A patch of small and branched hydrophobic side chains, bordered by glutamates, poses a double problem: a binder has to cover the nonpolar surface while accommodating the charges around it. Here the patch belongs to pyridoxamine 5'-phosphate oxidase from Promicromonosporaceae, and the binder is a 67-residue minibinder.

Target sequence: MSTQPQPSQTVLAEEECWELLAGQKIGRLATSVAGEPEIFPVSFAAADQRIFLRTKPGTKLAEVTISPRVAFEVDEIGDTSSWSVVVKGRAQVLERDADLDEARATGLVSYLEDGKTVWVRITPSEVSGRRLVPGEQR

Starting binder: GVDRFFDASKYSDEVVRRLRLLVSILEQAKNEGADPAEIERLQRDLRYFWEQNFGTTNKEAFYRYIQ

In silico complex, binder last:
Amino acid sequence: MSTQPQPSQTVLAEEECWELLAGQKIGRLATSVAGEPEIFPVSFAAADQRIFLRTKPGTKLAEVTISPRVAFEVDEIGDTSSWSVVVKGRAQVLERDADLDEARATGLVSYLEDGKTVWVRITPSEVSGRRLVPGEQR
Amino acid sequence: GVDRFFDASKYSDEVVRRLRLLVSILEQAKNEGADPAEIERLQRDLRYFWEQNFGTTNKEAFYRYIQ
């Protein structure tokens, strides 16, 4: 009579983190100005180990313009397993034509905003992910 | 505009560009009648940005300008 199996967590390889991100459309952007944290739900695309998002001018754009060190998180809760990925990096408002061409090639559509939008790219400095698999004591 | 409150030659092109963007965000929010809480938040963020990059240079005049 050994102990019951425990829930498990595994550390995801960076490549798997990017694969999971590529299959998702909504994430959470975390910013901070003067120690005041903010979290914004955003539509995004992951491509070439970068995160792309679109936003209209407003608080979100102001935050990343002032404090470009950001975090970005995506998760998915499944019946048999769940995962989360956190990307830490620097946000950059895109202005150069080459950067805009790269961003547009992702095919990202913003369902939450109409009118003029601005592209933001997050260049990662750290990517981490975990997978949780529940134990057998359901 | 905002350029009257600082000598652009003393700052990087990036800092000046970021300042102009932030001011334009606030002006657009005011023109569109954004929620007062959003306006106050943008003003607070813009005051923080000024302090970090411009210090005490024309601070009170700039703060009045963005009110």

All structures and binding effects here are predicted by computation, not measured by experiment. Each candidate mutates the running best, initially the starting binder, and its mutations are carried forward only if it improves on that design.

## Candidate 1: position 22

Leu22, in the binder's first helix, rests against target Ala62, Thr65 and Ile66. What does Leu22→Tyr do?

Predicted affinity is lower. No reliable bound arrangement emerges, so crowding by the larger ring is only a possible explanation.

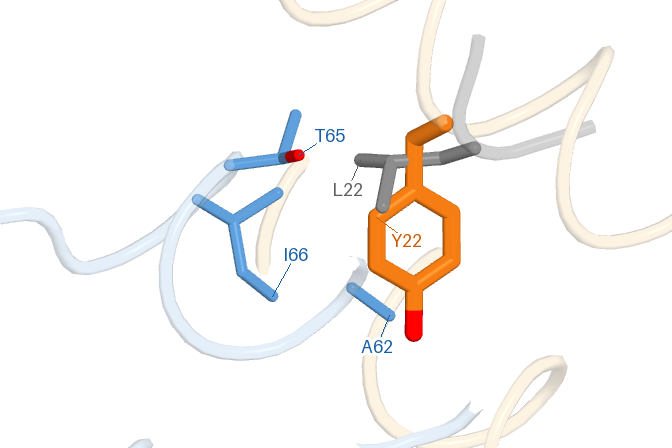
Leu22→Tyr, with the old side chain in gray, the new one in orange, and target Ala62, Thr65 and Ile66 in blue. In every panel, a dashed line is a polar contact in that particular model; a bond that most other predictions lack is treated as absent in the text.

## Candidate 2: position 48

In the second helix, binder Tyr48 covers target Val33, Ala34 and Ile66. How does Tyr48→Trp fare?

It is predicted to be tolerated, without a gain. Tryptophan meets the same residues, suggesting that either ring can cover this surface.

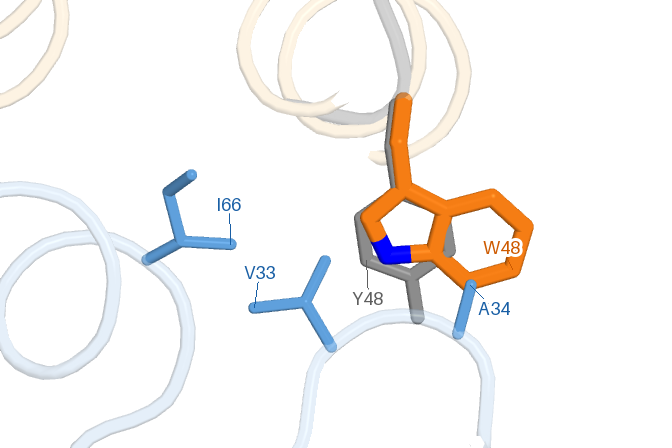
Tyr48→Trp beside target Val33, Ala34 and Ile66.

## Candidate 3: position 49

Binder Phe49 leans on target Ile66. What follows from Phe49→Lys?

Predicted affinity is far lower, and the binder's placement becomes uncertain. A flexible, charged side chain is probably a poor partner for isoleucine.

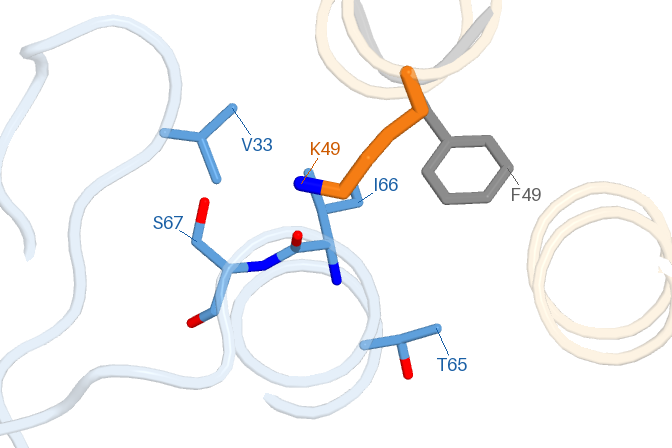
Phe49→Lys laid onto the earlier design's pose, with target Val33, Thr65, Ile66 and Ser67.

## Candidate 4: positions 18 and 44

Binder Arg18 lies against target Thr65 and hydrogen-bonds to the backbone there and at Ile66, while binder Arg44 has no consistent partner. What about Arg18→Tyr/Arg44→His?

The pair is predicted to be severely damaging, and no dependable complex results. Losing the backbone bonds is a plausible cause, but neither mutation is tested alone.

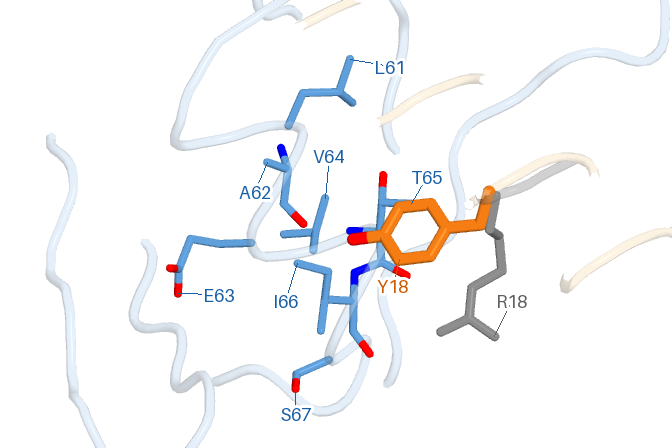
Arg18→Tyr laid onto the earlier design's pose, with target Leu61 through Ser67.

## Candidate 5: position 48

What happens when Tyr48→Met changes the binder's cover over target Val33, Ala34 and Ile66?

Predicted affinity is lower, with no trustworthy binding geometry. Since tryptophan is tolerated, this surface seems to favor a broad ring over a flexible hydrophobic chain.

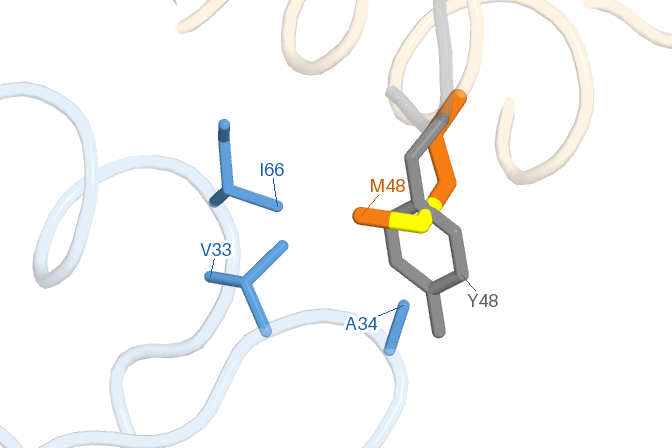
Tyr48→Met with target Val33, Ala34 and Ile66.

## Candidate 6: position 41

Arg41, in the binder's second helix, lies against target Glu38 and forms salt bridges with it and target Glu63. What does Arg41→Lys bring?

It is predicted to be advantageous, and Lys41 enters the running best. Lysine keeps those bridges and also reaches target Glu36. Its compact charged tip may fit this acidic cluster better.

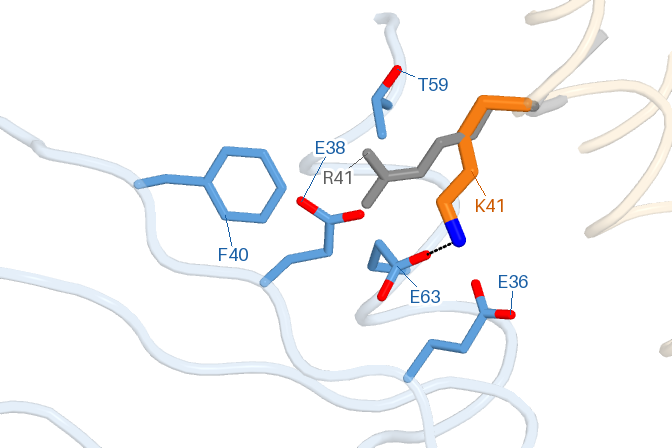
Arg41→Lys among target Glu36, Glu38, Thr59 and Glu63.

## Candidate 7: position 45

Binder Asp45 touches target Ile66 and sits near the like charge of target Glu63. How does Asp45→Ala compare?

Predicted affinity is lower. Alanine only grazes Ile66, and binder Lys41 loses its bridge to Glu63, although binder Arg17 gains packing against target Glu95. The lost contacts may outweigh any relief from repulsion.

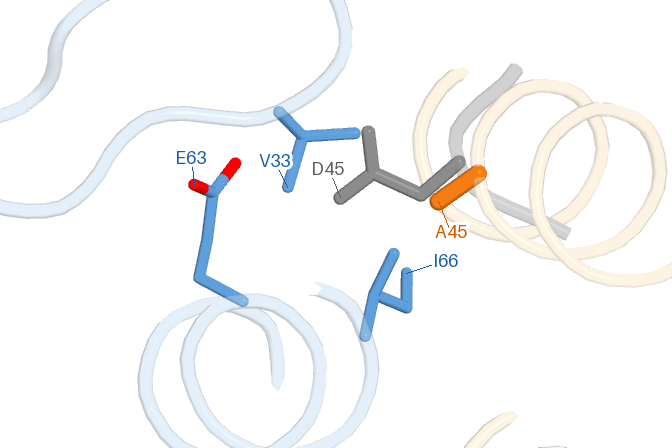
Asp45→Ala near target Val33, Glu63 and Ile66.

## Candidate 8: position 45

What if Asp45→Ile replaces the same binder aspartate, beside target Glu63 and Ile66?

This is predicted to be damaging. Isoleucine contacts target Ala62 and Ile66, but binder Leu22 leaves Ile66, and binder Arg18 loses its backbone bonds and approaches the positive target Arg90. The branched side chain may gain its packing at its neighbors' expense.

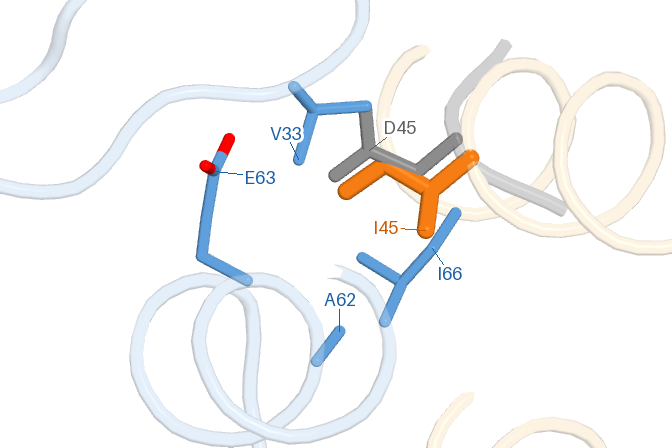
Asp45→Ile with target Val33, Ala62, Glu63 and Ile66.

## Candidate 9: position 28

Gln28, in the binder's first helix, touches target Pro57. What is the effect of Gln28→Tyr?

Predicted affinity is higher, so Tyr28 joins Lys41 in the running best. Tyrosine retains Pro57 and extends to target Lys116, probably offering a broader face to their hydrocarbon portions.

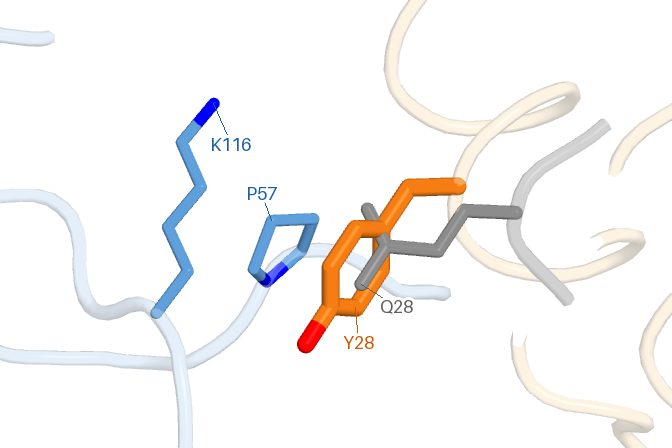
Gln28→Tyr beside target Pro57 and Lys116.

## Candidate 10: position 25

Binder Ile25 nestles among target Pro57, Gly58, Leu61 and Ala62. Does Ile25→Phe make a difference?

Predicted affinity is about the same. The ring keeps all but Gly58, while binder Arg17 gains a hydrogen bond to the backbone of target Val93 and binder Leu21 meets target Glu95. These changes may cancel, and Ile25 stays.

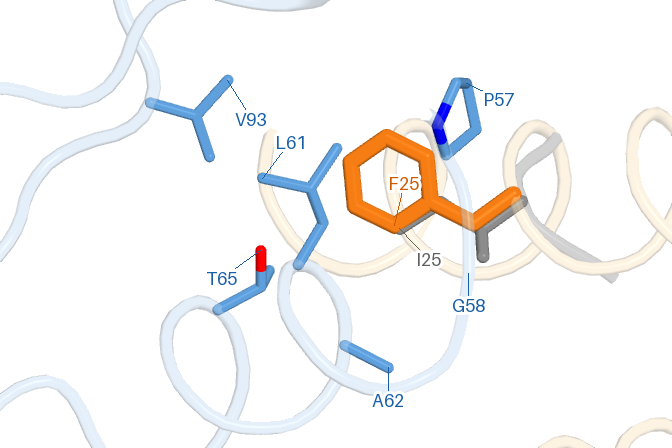
Ile25→Phe with target Pro57, Gly58, Leu61, Ala62 and Val93.

## Candidate 11: position 49

How does Phe49→Leu fare where the binder's ring meets target Ile66?

It is predicted to be strongly damaging. Leucine makes no lasting target contact, and binder Arg18 loses its backbone bonds to target Thr65 and Ile66. Hydrophobicity without the ring's reach appears insufficient.

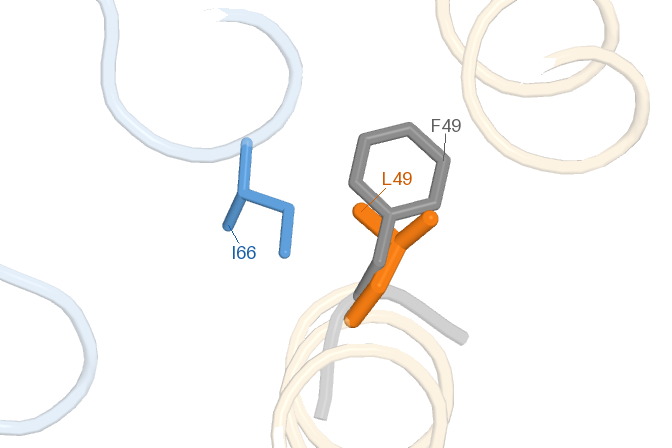
Phe49→Leu and target Ile66.

## Candidate 12: position 49

What does Phe49→Trp do at that same contact with target Ile66?

The mutation is predicted to be tolerated, and Phe49 stays. Tryptophan keeps the contact, consistent with an aromatic preference. Binder Arg18 loses its bond to Ile66, perhaps offset by binder Glu38 bonding to target Thr59 and binder Lys41 engaging target Glu36 and Glu38.

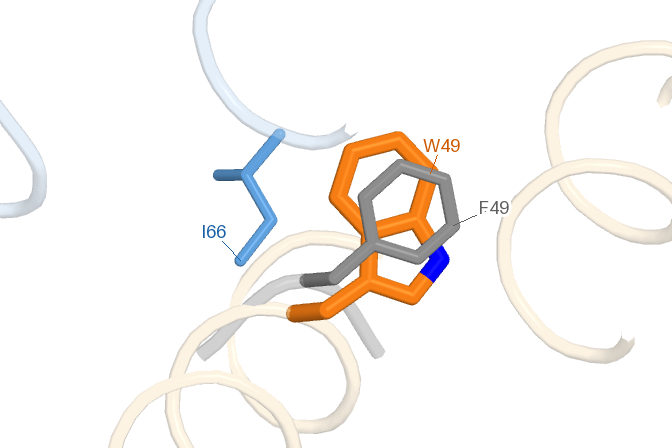
Phe49→Trp and target Ile66.

## Candidate 13: position 22

Binder Leu22 spans target Ala62, Thr65 and Ile66. What comes of Leu22→Ser?

Predicted affinity is much lower. Serine retains only Ile66, and binder Tyr28, Lys41 and Tyr48 lose contact with target Lys116, Thr59 and Ile66, respectively. With tyrosine also unfavorable, a medium-sized nonpolar side chain seems to seat the binder best.

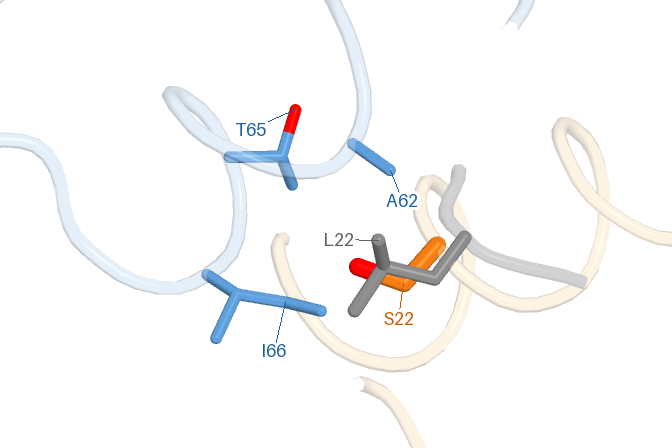
Leu22→Ser against target Ala62, Thr65 and Ile66.

## Candidate 14: position 25

What happens when Ile25→Gln alters the binder's contact with target Pro57, Gly58, Leu61 and Ala62?

The change is predicted to be very damaging. The binder docks differently, with glutamine touching target Ile26 and hydrogen-bonding to target Arg28. The original patch accepts isoleucine or phenylalanine but probably disfavors a buried amide.

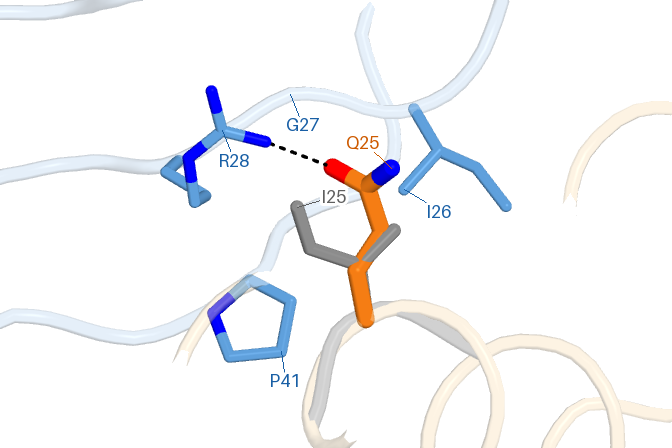
Ile25→Gln, with the old binder laid onto the new pose near target Ile26, Gly27, Arg28 and Pro41.

## Candidate 15: position 17

Binder Arg17 forms a salt bridge with target Glu95. How does Arg17→His compare?

Predicted affinity is essentially unchanged, so Arg17 remains. Histidine hydrogen-bonds to Glu95, which apparently serves about as well.

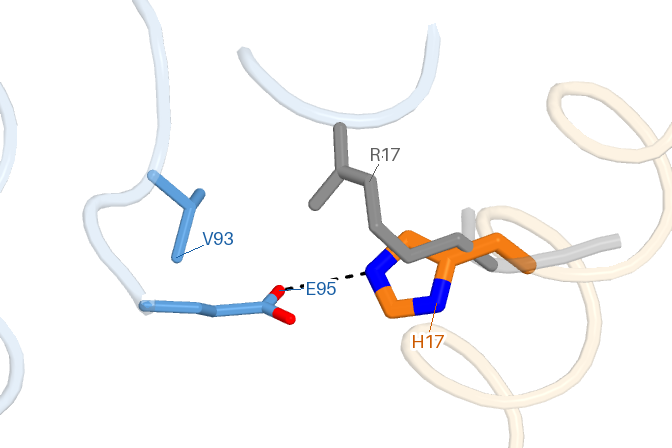
Arg17→His near target Val93 and Glu95.

## Candidate 16: position 38

The binder's own Glu38, in its second helix, just brushes target Gly58 and Thr59. What does Glu38→Lys do?

The charge reversal is predicted to be damaging. Lysine rests against Thr59, a contact that does not explain the decline.

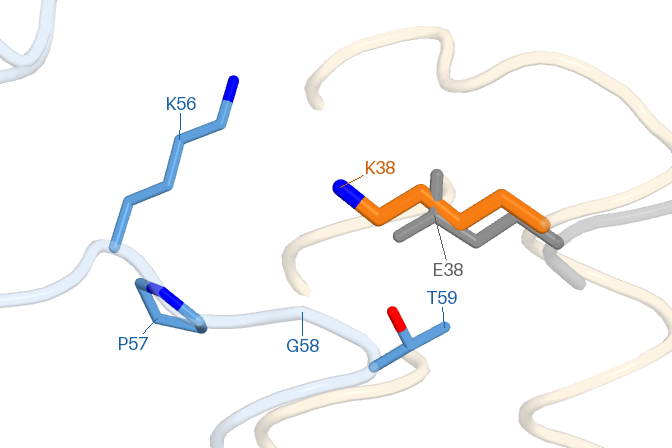
Binder Glu38→Lys beside target Lys56, Pro57, Gly58 and Thr59.

## Candidate 17: positions 22 and 45

Binder Leu22 contacts target Ala62, Thr65 and Ile66, and binder Asp45 touches Ile66 near target Glu63. What follows from Leu22→Phe/Asp45→Phe?

Predicted affinity is far lower. Phe22 keeps Ala62 and Ile66 but loses Thr65, while Phe45 meets target Val33, Glu63 and Ile66. Gains elsewhere, including a salt bridge from binder Arg44 to target Glu36, do not compensate. The rings may crowd Ile66, though neither can be blamed individually.

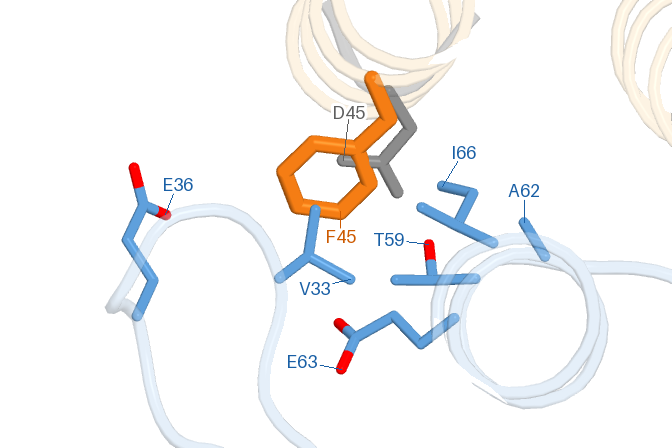
Asp45→Phe with target Val33, Glu36, Glu63 and Ile66.

## Candidate 18: position 13

Asp13, in the binder's first helix, has no persistent target contact. Does Asp13→Glu matter?

It is predicted to be tolerated and is not carried forward. Glutamate likewise finds no partner, which probably explains the indifference.

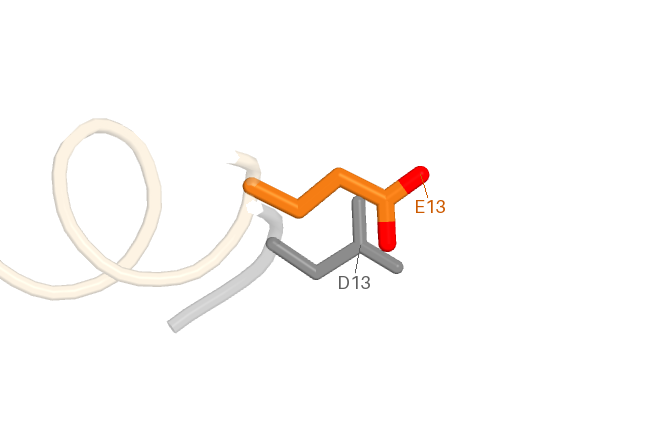
Asp13→Glu, with no target residue close enough to draw.

## Candidate 19: positions 18 and 45

Binder Arg18 bonds to the backbone of target Thr65 and Ile66, while binder Asp45 lies on Ile66 near target Glu63. What about Arg18→Lys/Asp45→Asn?

Predicted affinity is higher, and both mutations enter the running best. Lys18 keeps the packing and backbone bond at Thr65 but not the bond to Ile66. Asn45 still touches Ile66 and now hydrogen-bonds to Glu63. Binder Glu38 also gains a hydrogen bond to target Thr59, and binder Lys41 a salt bridge to target Glu38. Exchanging repulsion for a hydrogen bond at similar size is a plausible reason, but the mutations' contributions cannot be separated.

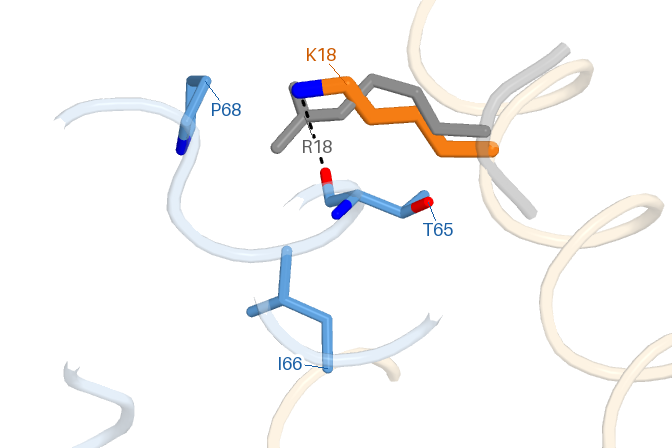
Arg18→Lys with target Thr65, Ile66 and Pro68.

## What this target wants

The best design overall is candidate 19, carrying Arg18→Lys/Gln28→Tyr/Arg41→Lys/Asp45→Asn. Its predicted affinity is far higher than the starting binder's, and its interface is modelled with confidence.

Final binder: GVDRFFDASKYSDEVVRKLRLLVSILEYAKNEGADPAEIEKLQRNLRYFWEQNFGTTNKEAFYRYIQ

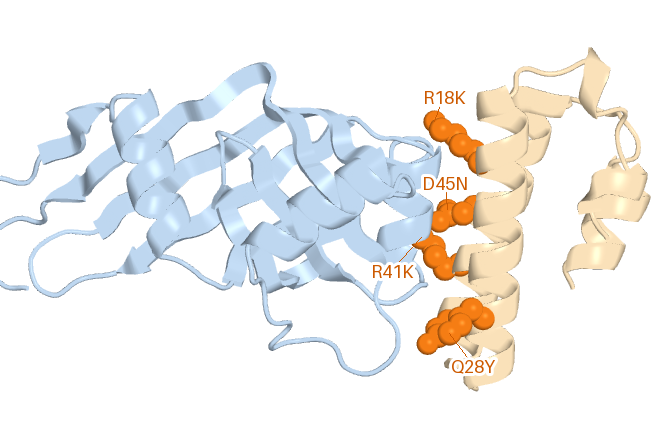
The final complex, with the target in pale blue, the binder in pale orange and side chains that differ from the start as orange spheres.

The predictions favor a closely fitted hydrophobic center over target Ala62, Thr65, Ile66 and their neighbors. On the binder, that means leucine at 22, isoleucine or phenylalanine at 25, and aromatic rings at 48 and 49. Binder Leu21, never varied, adds packing against target Thr65 and Val93, and tyrosine at 28 extends the interface across target Pro57 and Lys116.

Around this center, they favor polar partners: lysine at binder position 41 for the target's glutamates, arginine or histidine at 17 for target Glu95, and glutamate at 38 for target Thr59. Binder Lys18 and Asn45 are favored as a pair, bonding to the target's Thr65 backbone and Glu63, respectively.

On the binder, the predictions argue against serine or tyrosine at 22, glutamine at 25, lysine at 38, alanine or isoleucine at 45, and giving up the ring at 48 or 49.